A phenylalanine sits in a loop of the target, a NERD domain-containing protein from a Nocardia species, at a site that also takes in strands and helices. The binder is an 89-residue minibinder, and every mutation below is made in it. All structures are modelled, and each effect on binding is a computer's judgement of the predicted interface, not a measurement.

Target sequence: MAWLRSYAVPGLTLVQCQAADMVIWTPSTCVVVAVHGFTERFIGTLICARDEPWTVDGVPASHDGAVDPLERVYRQTLDLARQLRSAPGREHVPVRGLVLLVPCLGSRMKLEKGPLPAGVDVVLADGPSSLRAHFIQIAKNTNPAWDVAQVGQALGMLGFASAATYSDLVSAGFPPPESAHTSPPSAGARRA

Starting binder: RPKFLFLWPPASSFDSDDFSELEERLERRFDRFRPLDDDEGARELSEFLDELIEEAEERGNREGRTFVTALKALFELFFDDDDDDRRRR

Backbone model:
């Protein structure tokens, strides 16, 4: 119970957001997700790296199709960030990429990551623990970046206007707009 | 308690016939099971996702199976916890 409430990843998921399979929005970040499946069952250690064929214990497990999913999600991440940054004051929107790997039924894979594109990570959809760890980790190192008003504005830009009410967004865990932001900005002065 | 919120694009954005049918069923079912109720509604949605995964497997709809499996993993992240892993009671 308490750990479910204590994880730092309340938020929402956009399904089929433009070219991306999913976009996961949290108060601290925005994650573009590329879902990647396999054409056959694999048992062993999957090695994923940018610009290299993937293998499971030396057996080729290259992505089916022409485009490396790491490069695909990287490109989608840059495109989304560019759109979100088109609004004034949003030059530093934190947008990350994630390749979510879905093994065939009966697979047993472990993941080893080589070099990945900047801001891109890879996670196995082998249960909730790997995804939970990923989202806890990325929330741990960031300040809140998104309040209800900012998310609502972004949803409108992305074609999800009116898809969620203000109340829905508050219930999803986004903070209401800060109205106490009227005082001197550098209040972070410590010590008296 | 935070709600889990899944937002779907306007219906005209689907490209694949088999994939479009699957996504329409998901969209309709997610609206019904949108997390208004805690454990009961979530369990029903999880079972529905399992049914879709089995159907996609039987039809050879590899893309659909992959997508629904990913969706279920994300749903379980935001809703499910170690209570399900422990199966208390």
């Amino acid at each position: 119970m308490a750990w479910l409430r204590s994880y730092a990843v309340p938020g929402l998921t956009l399904v089929q957001c433009q070219a991306a399979d999913m976009v996961i929005w949290t108060p601290s970040t925005c994650v573009v997700v590329a879902v990647h499946g396999f054409t056959e069952r694999f048992i062993g250690t999957l090695i994923c790296a940018r610009d290299e064929p993937w293998t499971v214990d030396g057996v080729p497990a290259s992505h089916d199709g022409a485009v490396d999913p790491l490069e695909r999600v990287y490109r989608q991440t840059l495109d989304l960030a560019r759109q979100l940054r088109s609004a004034p004051g949003r030059e530093h929107v934190p947008v990350r990429g994630l390749v979510l790997l879905v093994p065939c039924l009966g697979s047993r894979m472990k993941l080893e990551k080589g070099p990945l594109p900047a801001g891109v990570d890879v996670v196995l959809a082998d249960g909730p623990s790997s995804l939970r760890a990923h989202f806890i980790q990325i929330a741990k190192n960031t300040n809140p970046a998104w309040d209800v008003a900012q998310v609502g504005q972004a949803l409108g830009m992305l074609g999800f206007a009116s898809a969620a009410t203000y109340s829905d967004l508050v219930s999803a865990g986004f903070p209401p707009p800060e109205s106490a932001h009227t005082s001197p900005p550098s209040a972070g002065a410590r010590r008296a | 308690r935070p709600k889990f919120l899944f937002l779907w694009p306007p219906a005209s954005s689907f490209d694949s016939d088999d994939f479009s049918e699957l996504e329409e069923r998901l969209e309709r079912r997610f609206d019904r099971f949108r997390p208004l109720d805690d454990d009961e509604g979530a369990r029903e949605l999880s079972e529905f996702l399992d049914e879709l995964i089995e159907e996609a497997e039987e039809r050879g709809n590899r893309e659909g199976r992959t997508f629904v499996t990913a969706l279920k993993a994300l749903f379980e992240l935001f809703f499910d916890d170690d209570d399900d892993d422990r199966r208390r009671r």

## Position 23

What does E23R do in the binder's first helix? The prediction is about level with the starting design, which remains the current lead. Glutamate hydrogen-bonds to the target's Q16 and rests against it, while arginine finds no lasting partner. That hydrogen bond appears dispensable.

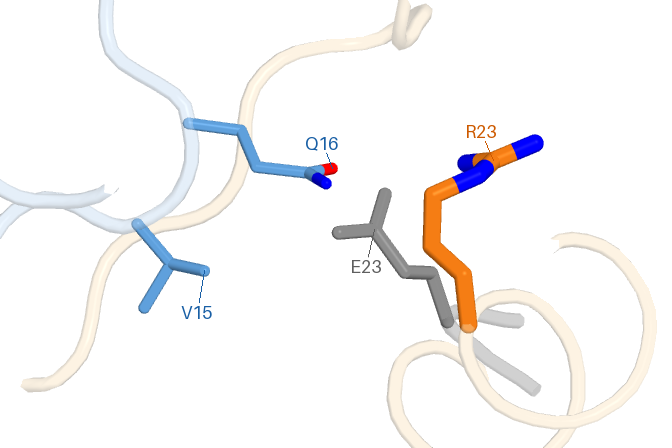
E23R near the target's V15 and Q16, with the old side chain gray, the new one orange and target residues blue. Throughout, dashed lines are the polar contacts of just the one model drawn; the discussion ignores those that don't recur across predictions.

## Positions 19, 76 and 79

How do F19W, E76K and F79V fare together? They make little predicted difference and are set aside. Positions 19 and 79 lose faint contacts with the target's Q16 and Y7. Position 76 trades a glancing touch on the target's P128 for a backbone hydrogen bond to R132.

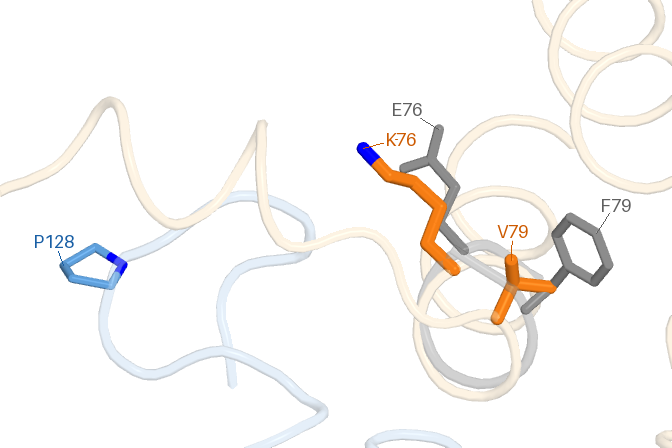
F79V and E76K, with the target's P128.

## Position 76

What about E76W in the third helix? This design comes out behind in the prediction and is dropped. Where glutamate grazes the target's P128, tryptophan lies against G127 and P128, with a backbone hydrogen bond to R132. The added contacts do not explain the setback, though the bulky ring may fit awkwardly.

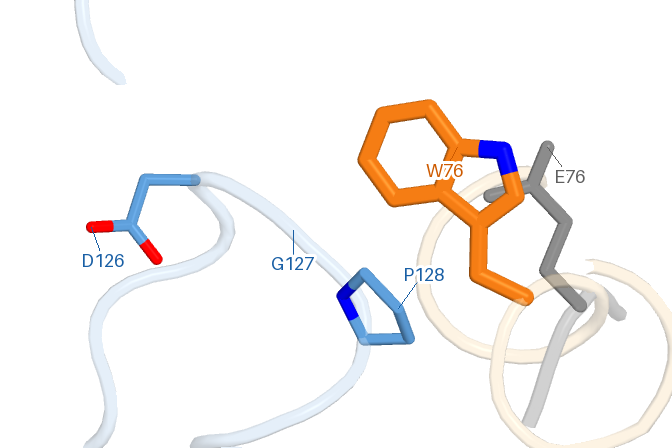
E76W beside the target's D126, G127 and P128.

## Position 81

Does D81N matter? The prediction hardly moves, and the current lead stands. Both side chains in this loop only brush the target's R132, so the negative charge seems to add little. Elsewhere, binder R65 gains contact with target C104.

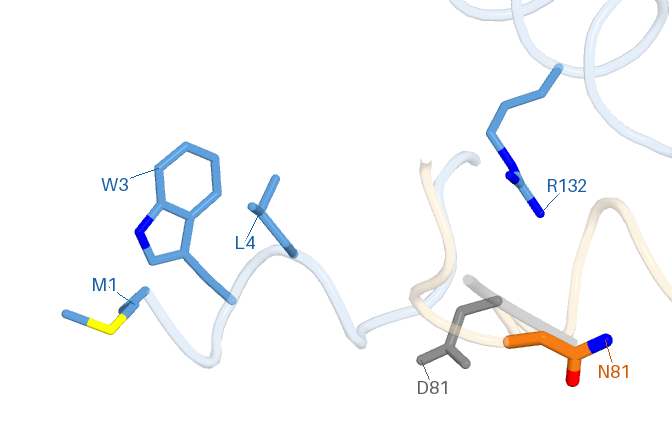
D81N with the target's M1, W3, L4 and R132.

## Position 83

What happens with D83W? It ties in the prediction and is not kept. Neither residue in this loop holds a contact with the target, although binder R65 again reaches target C104.

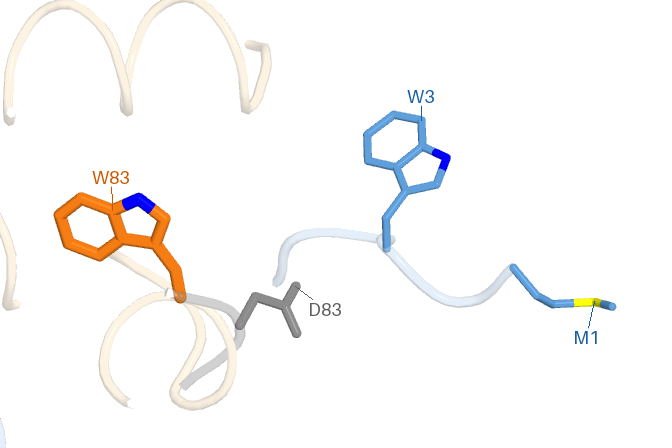
D83W with the target's M1 and W3.

## Position 9

How does P9E, just past the binder's strand, compare? It runs about even in the prediction, so proline stays. Both residues lean on the target's F160. Binder L77 gains target V9, while binder L7 loses target L12 and A164.

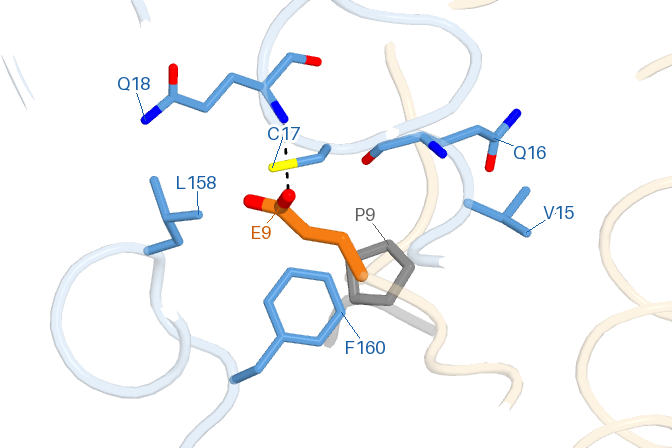
P9E near the target's V15, Q16 and F160.

## Positions 1, 3 and 74

What follows from R1H, K3L and L74Q? The design comes out far behind in the prediction, with no reliable bound arrangement, and is discarded. Beforehand, R1 skims the target's L4 and S171, K3 forms a backbone hydrogen bond with S171, and L74 nestles among M22, I24, L100 and L131. Polar glutamine in that hydrophobic patch is a plausible cause, but no mutation is tested separately.

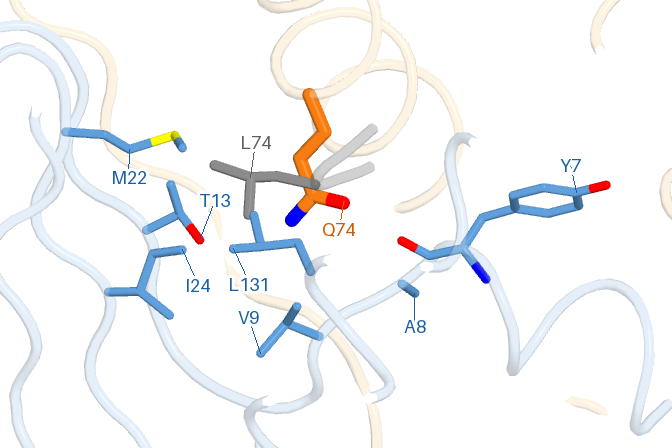
L74Q among target residues including M22, I24 and L131.

## Position 74

And L74V alone? It comes out ahead in the prediction and becomes the current lead. Valine keeps the target's M22 and I24, gives up L100 and L131, and adds T13. Binder L77 gains target V9 and I24, and binder R65 gains C104, while binder F67 loses M22. A shorter side chain that is still hydrophobic may let the third helix settle more comfortably.

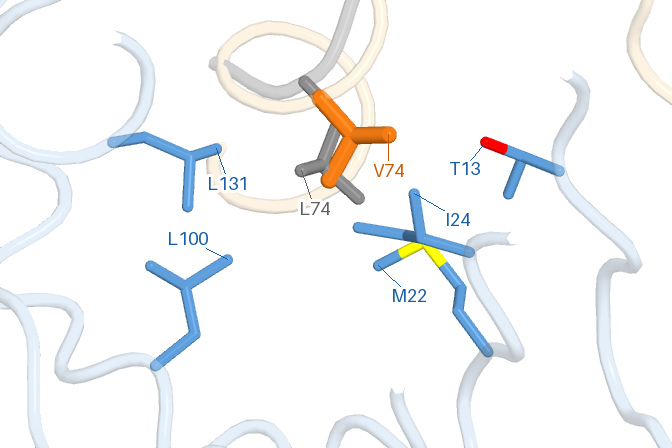
L74V with the target's T13, M22, I24, L100 and L131.

## Positions 5, 66 and 77

Where do L5M, T66W and L77W leave the design? It is roughly level in the prediction, so they are not adopted. Methionine preserves leucine's contacts with the target's L12, T13, D168 and A172. W66 reaches beyond target V102 to G37 and T39, and W77 adds P128 but loses a backbone hydrogen bond to V9. Binder A73 gains a contact, while E57, R65 and V74 give up some. There seems to be room for larger residues, without net benefit.

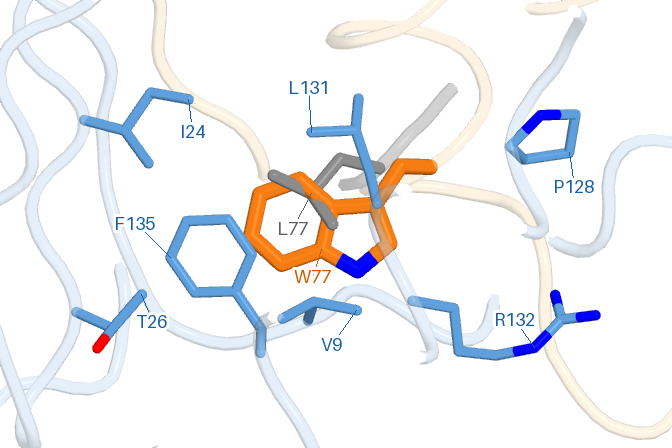
L77W with target residues including V9, P128, R132 and F135.

## Positions 57, 71 and 85

What comes of E57M, L71V and D85Y? The prediction shows no real change, and the current lead holds. Position 57 still meets the target's L105, and position 71 still grazes M22, though no longer V15. Tyrosine forfeits aspartate's salt bridge to target R5, which appears nonessential in this combination.

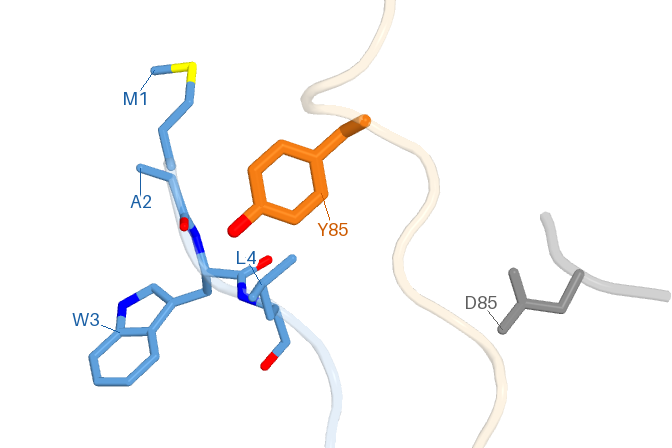
D85Y near the target's M1, A2, W3 and L4, with the old binder laid onto the new pose.

## Positions 5, 7 and 70

How does the design take L5I, L7M and A70E? It falls far behind in the prediction, yields no trustworthy complex and is dropped. In the current lead, L5 and L7 pair with the target's strand through backbone hydrogen bonds to T13 and V15, and A70 sits against V35. Reshaping the leucines could disturb that pairing, or glutamate could crowd a charge against valine. These possibilities cannot be separated.

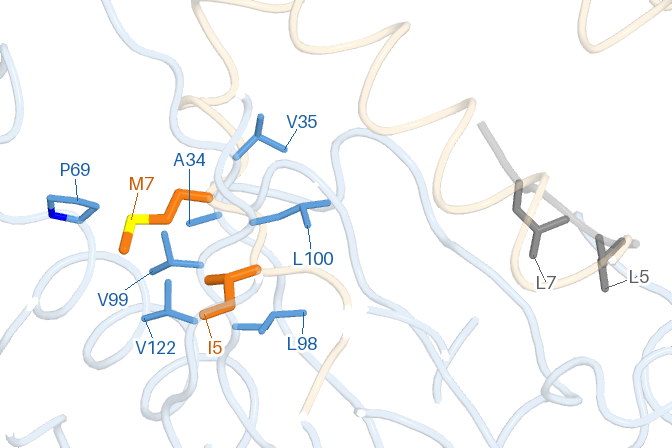
L7M and L5I, with the variant laid onto the earlier design's pose and target residues including A34, V35 and L100 drawn.

## Position 32

Is anything different with R32Q? The predicted result is much the same, and arginine stays. Neither residue in the first helix engages the target steadily. Binder E23 and R62 pick up contacts with target Q16 and T39, while binder D80 loses R5.

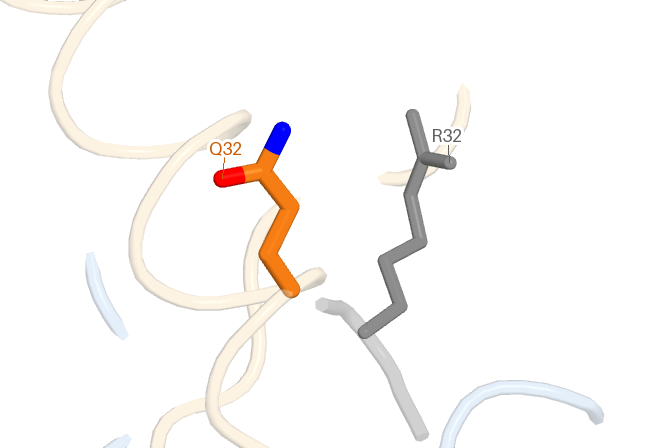
R32Q, with the old binder laid onto the new pose and no target residue close enough to draw.

## Positions 19, 38 and 63

What do F19M, D38S and E63R do together? The prediction puts this design ahead, making it the current lead, with L74V retained. None of the new residues has a lasting target contact, and F19's light touch on target Q16 disappears, as does binder D80's contact with R5. The contacts do not explain the gain. The binder's reduced negative charge or internal packing could matter, but no single mutation can be credited.

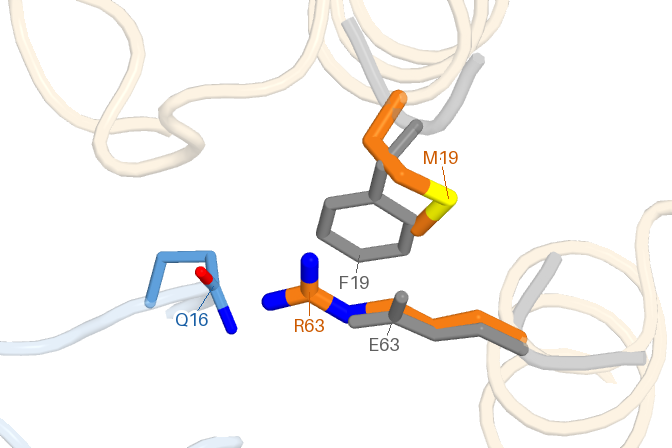
F19M and E63R, with the target's Q16.

## Position 76 again

What is the effect of E76G? The two designs finish about even in the prediction, so glutamate remains. Glycine loses contact with the target's P128 but keeps the backbone hydrogen bond to R132, and binder V74 gains target L131. This position seems to need no side chain, even though tryptophan is disfavored.

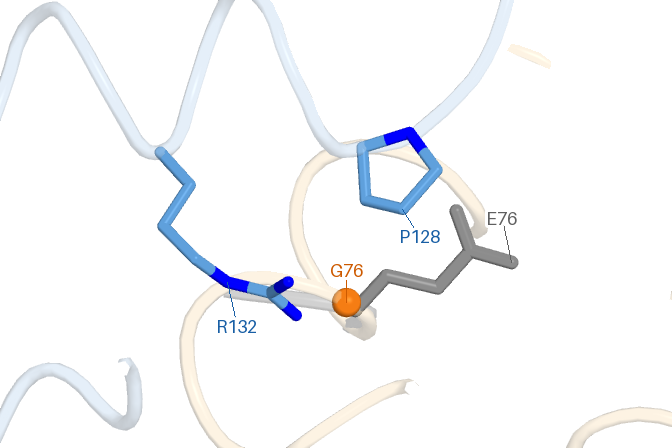
E76G with the target's P128 and R132.

## Position 9 again

How does P9N fare? It makes no clear predicted difference and is not carried forward. Asparagine keeps proline's contacts with the target's Q16 and F160 and adds hydrogen bonds to the backbone of V15 and Q16. These may simply replace bonds to water.

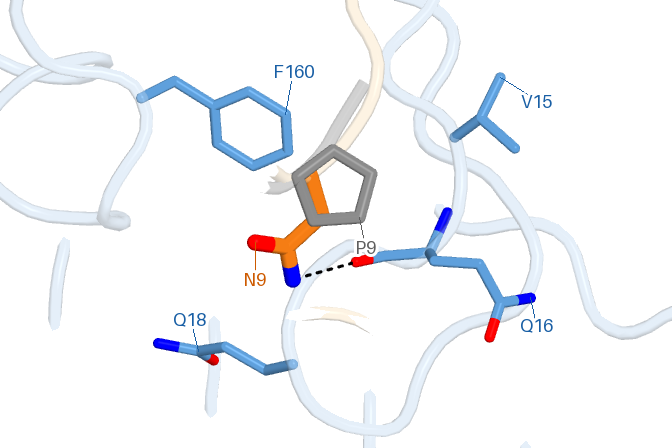
P9N with the target's V15, Q16, Q18 and F160.

## Position 7

What does L7T do to the binder's strand? It comes out behind in the prediction, so leucine stays. Leucine touches the target's L12, L14, L155, F160, A163 and A164. Threonine retains only L14 and F160, and the backbone hydrogen bonds to T13 and V15 vanish. Binder R34 also loses its hydrogen bond to target A163 and its salt bridge to D168. Leucine's size and shape probably fill this pocket and steady the strand pairing.

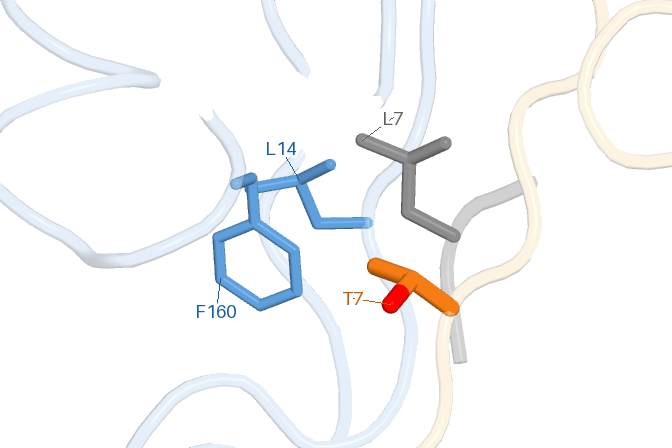
L7T with the target's L14 and F160, the old binder laid onto the new pose.

## Position 66

What about T66S in the third helix? The prediction is essentially unchanged, and threonine is retained. Both residues rest on the target's V102, so threonine's extra methyl group appears to contribute little.

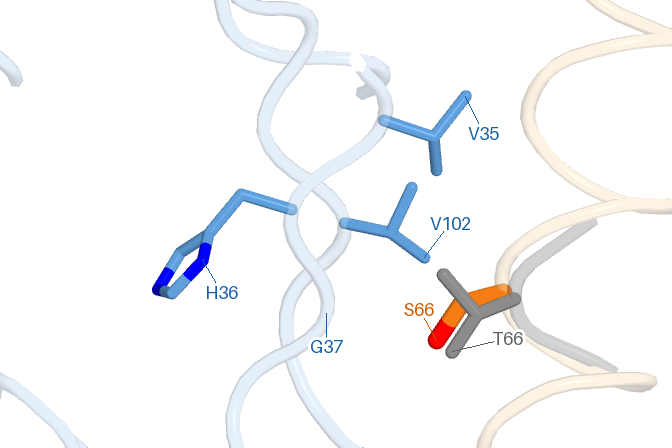
T66S with the target's V35, H36, G37 and V102.

## What the predictions favor

The best design carries F19M, D38S, E63R and L74V. It comes out far ahead of the start in the prediction, with a confidently modelled interface.

Final binder: RPKFLFLWPPASSFDSDDMSELEERLERRFDRFRPLDSDEGARELSEFLDELIEEAEERGNRRGRTFVTALKAVFELFFDDDDDDRRRR

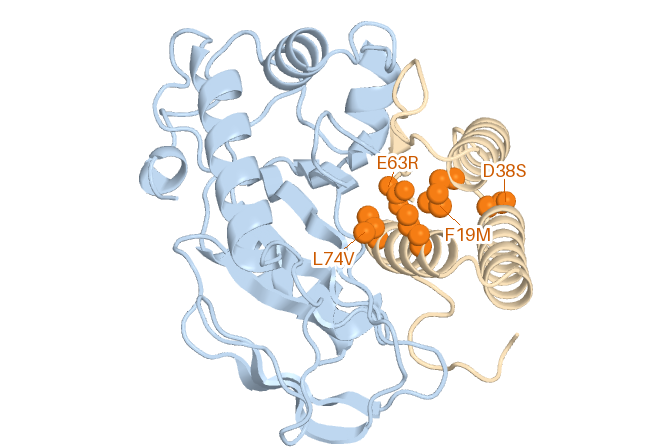
The final complex, with the target pale blue, the binder pale orange and side chains that differ from the start as orange spheres.

The predictions favor a binder strand paired with the target's T13 and V15, with leucine at binder position 7 filling the pocket around L14, L155 and F160. Binder position 5 suits leucine or, in the combination tried, methionine. Alongside, binder R34 meets target A163 and D168.

The third helix supplies the other hydrophobic surface. Valine is preferred to leucine at binder position 74, against target M22 and I24, while binder A70 meets V35 and binder L77 covers V9, L131, R132 and F135. Binder positions 9 and 66 are tolerant, and extra contacts there bring no predicted gain. M19, S38 and R63 are favored as a set, for unclear reasons.

The predictions argue against threonine at binder position 7 and tryptophan at 76. Polar or charged residues at 70 and 74 also look risky, although that evidence comes only from combined mutations.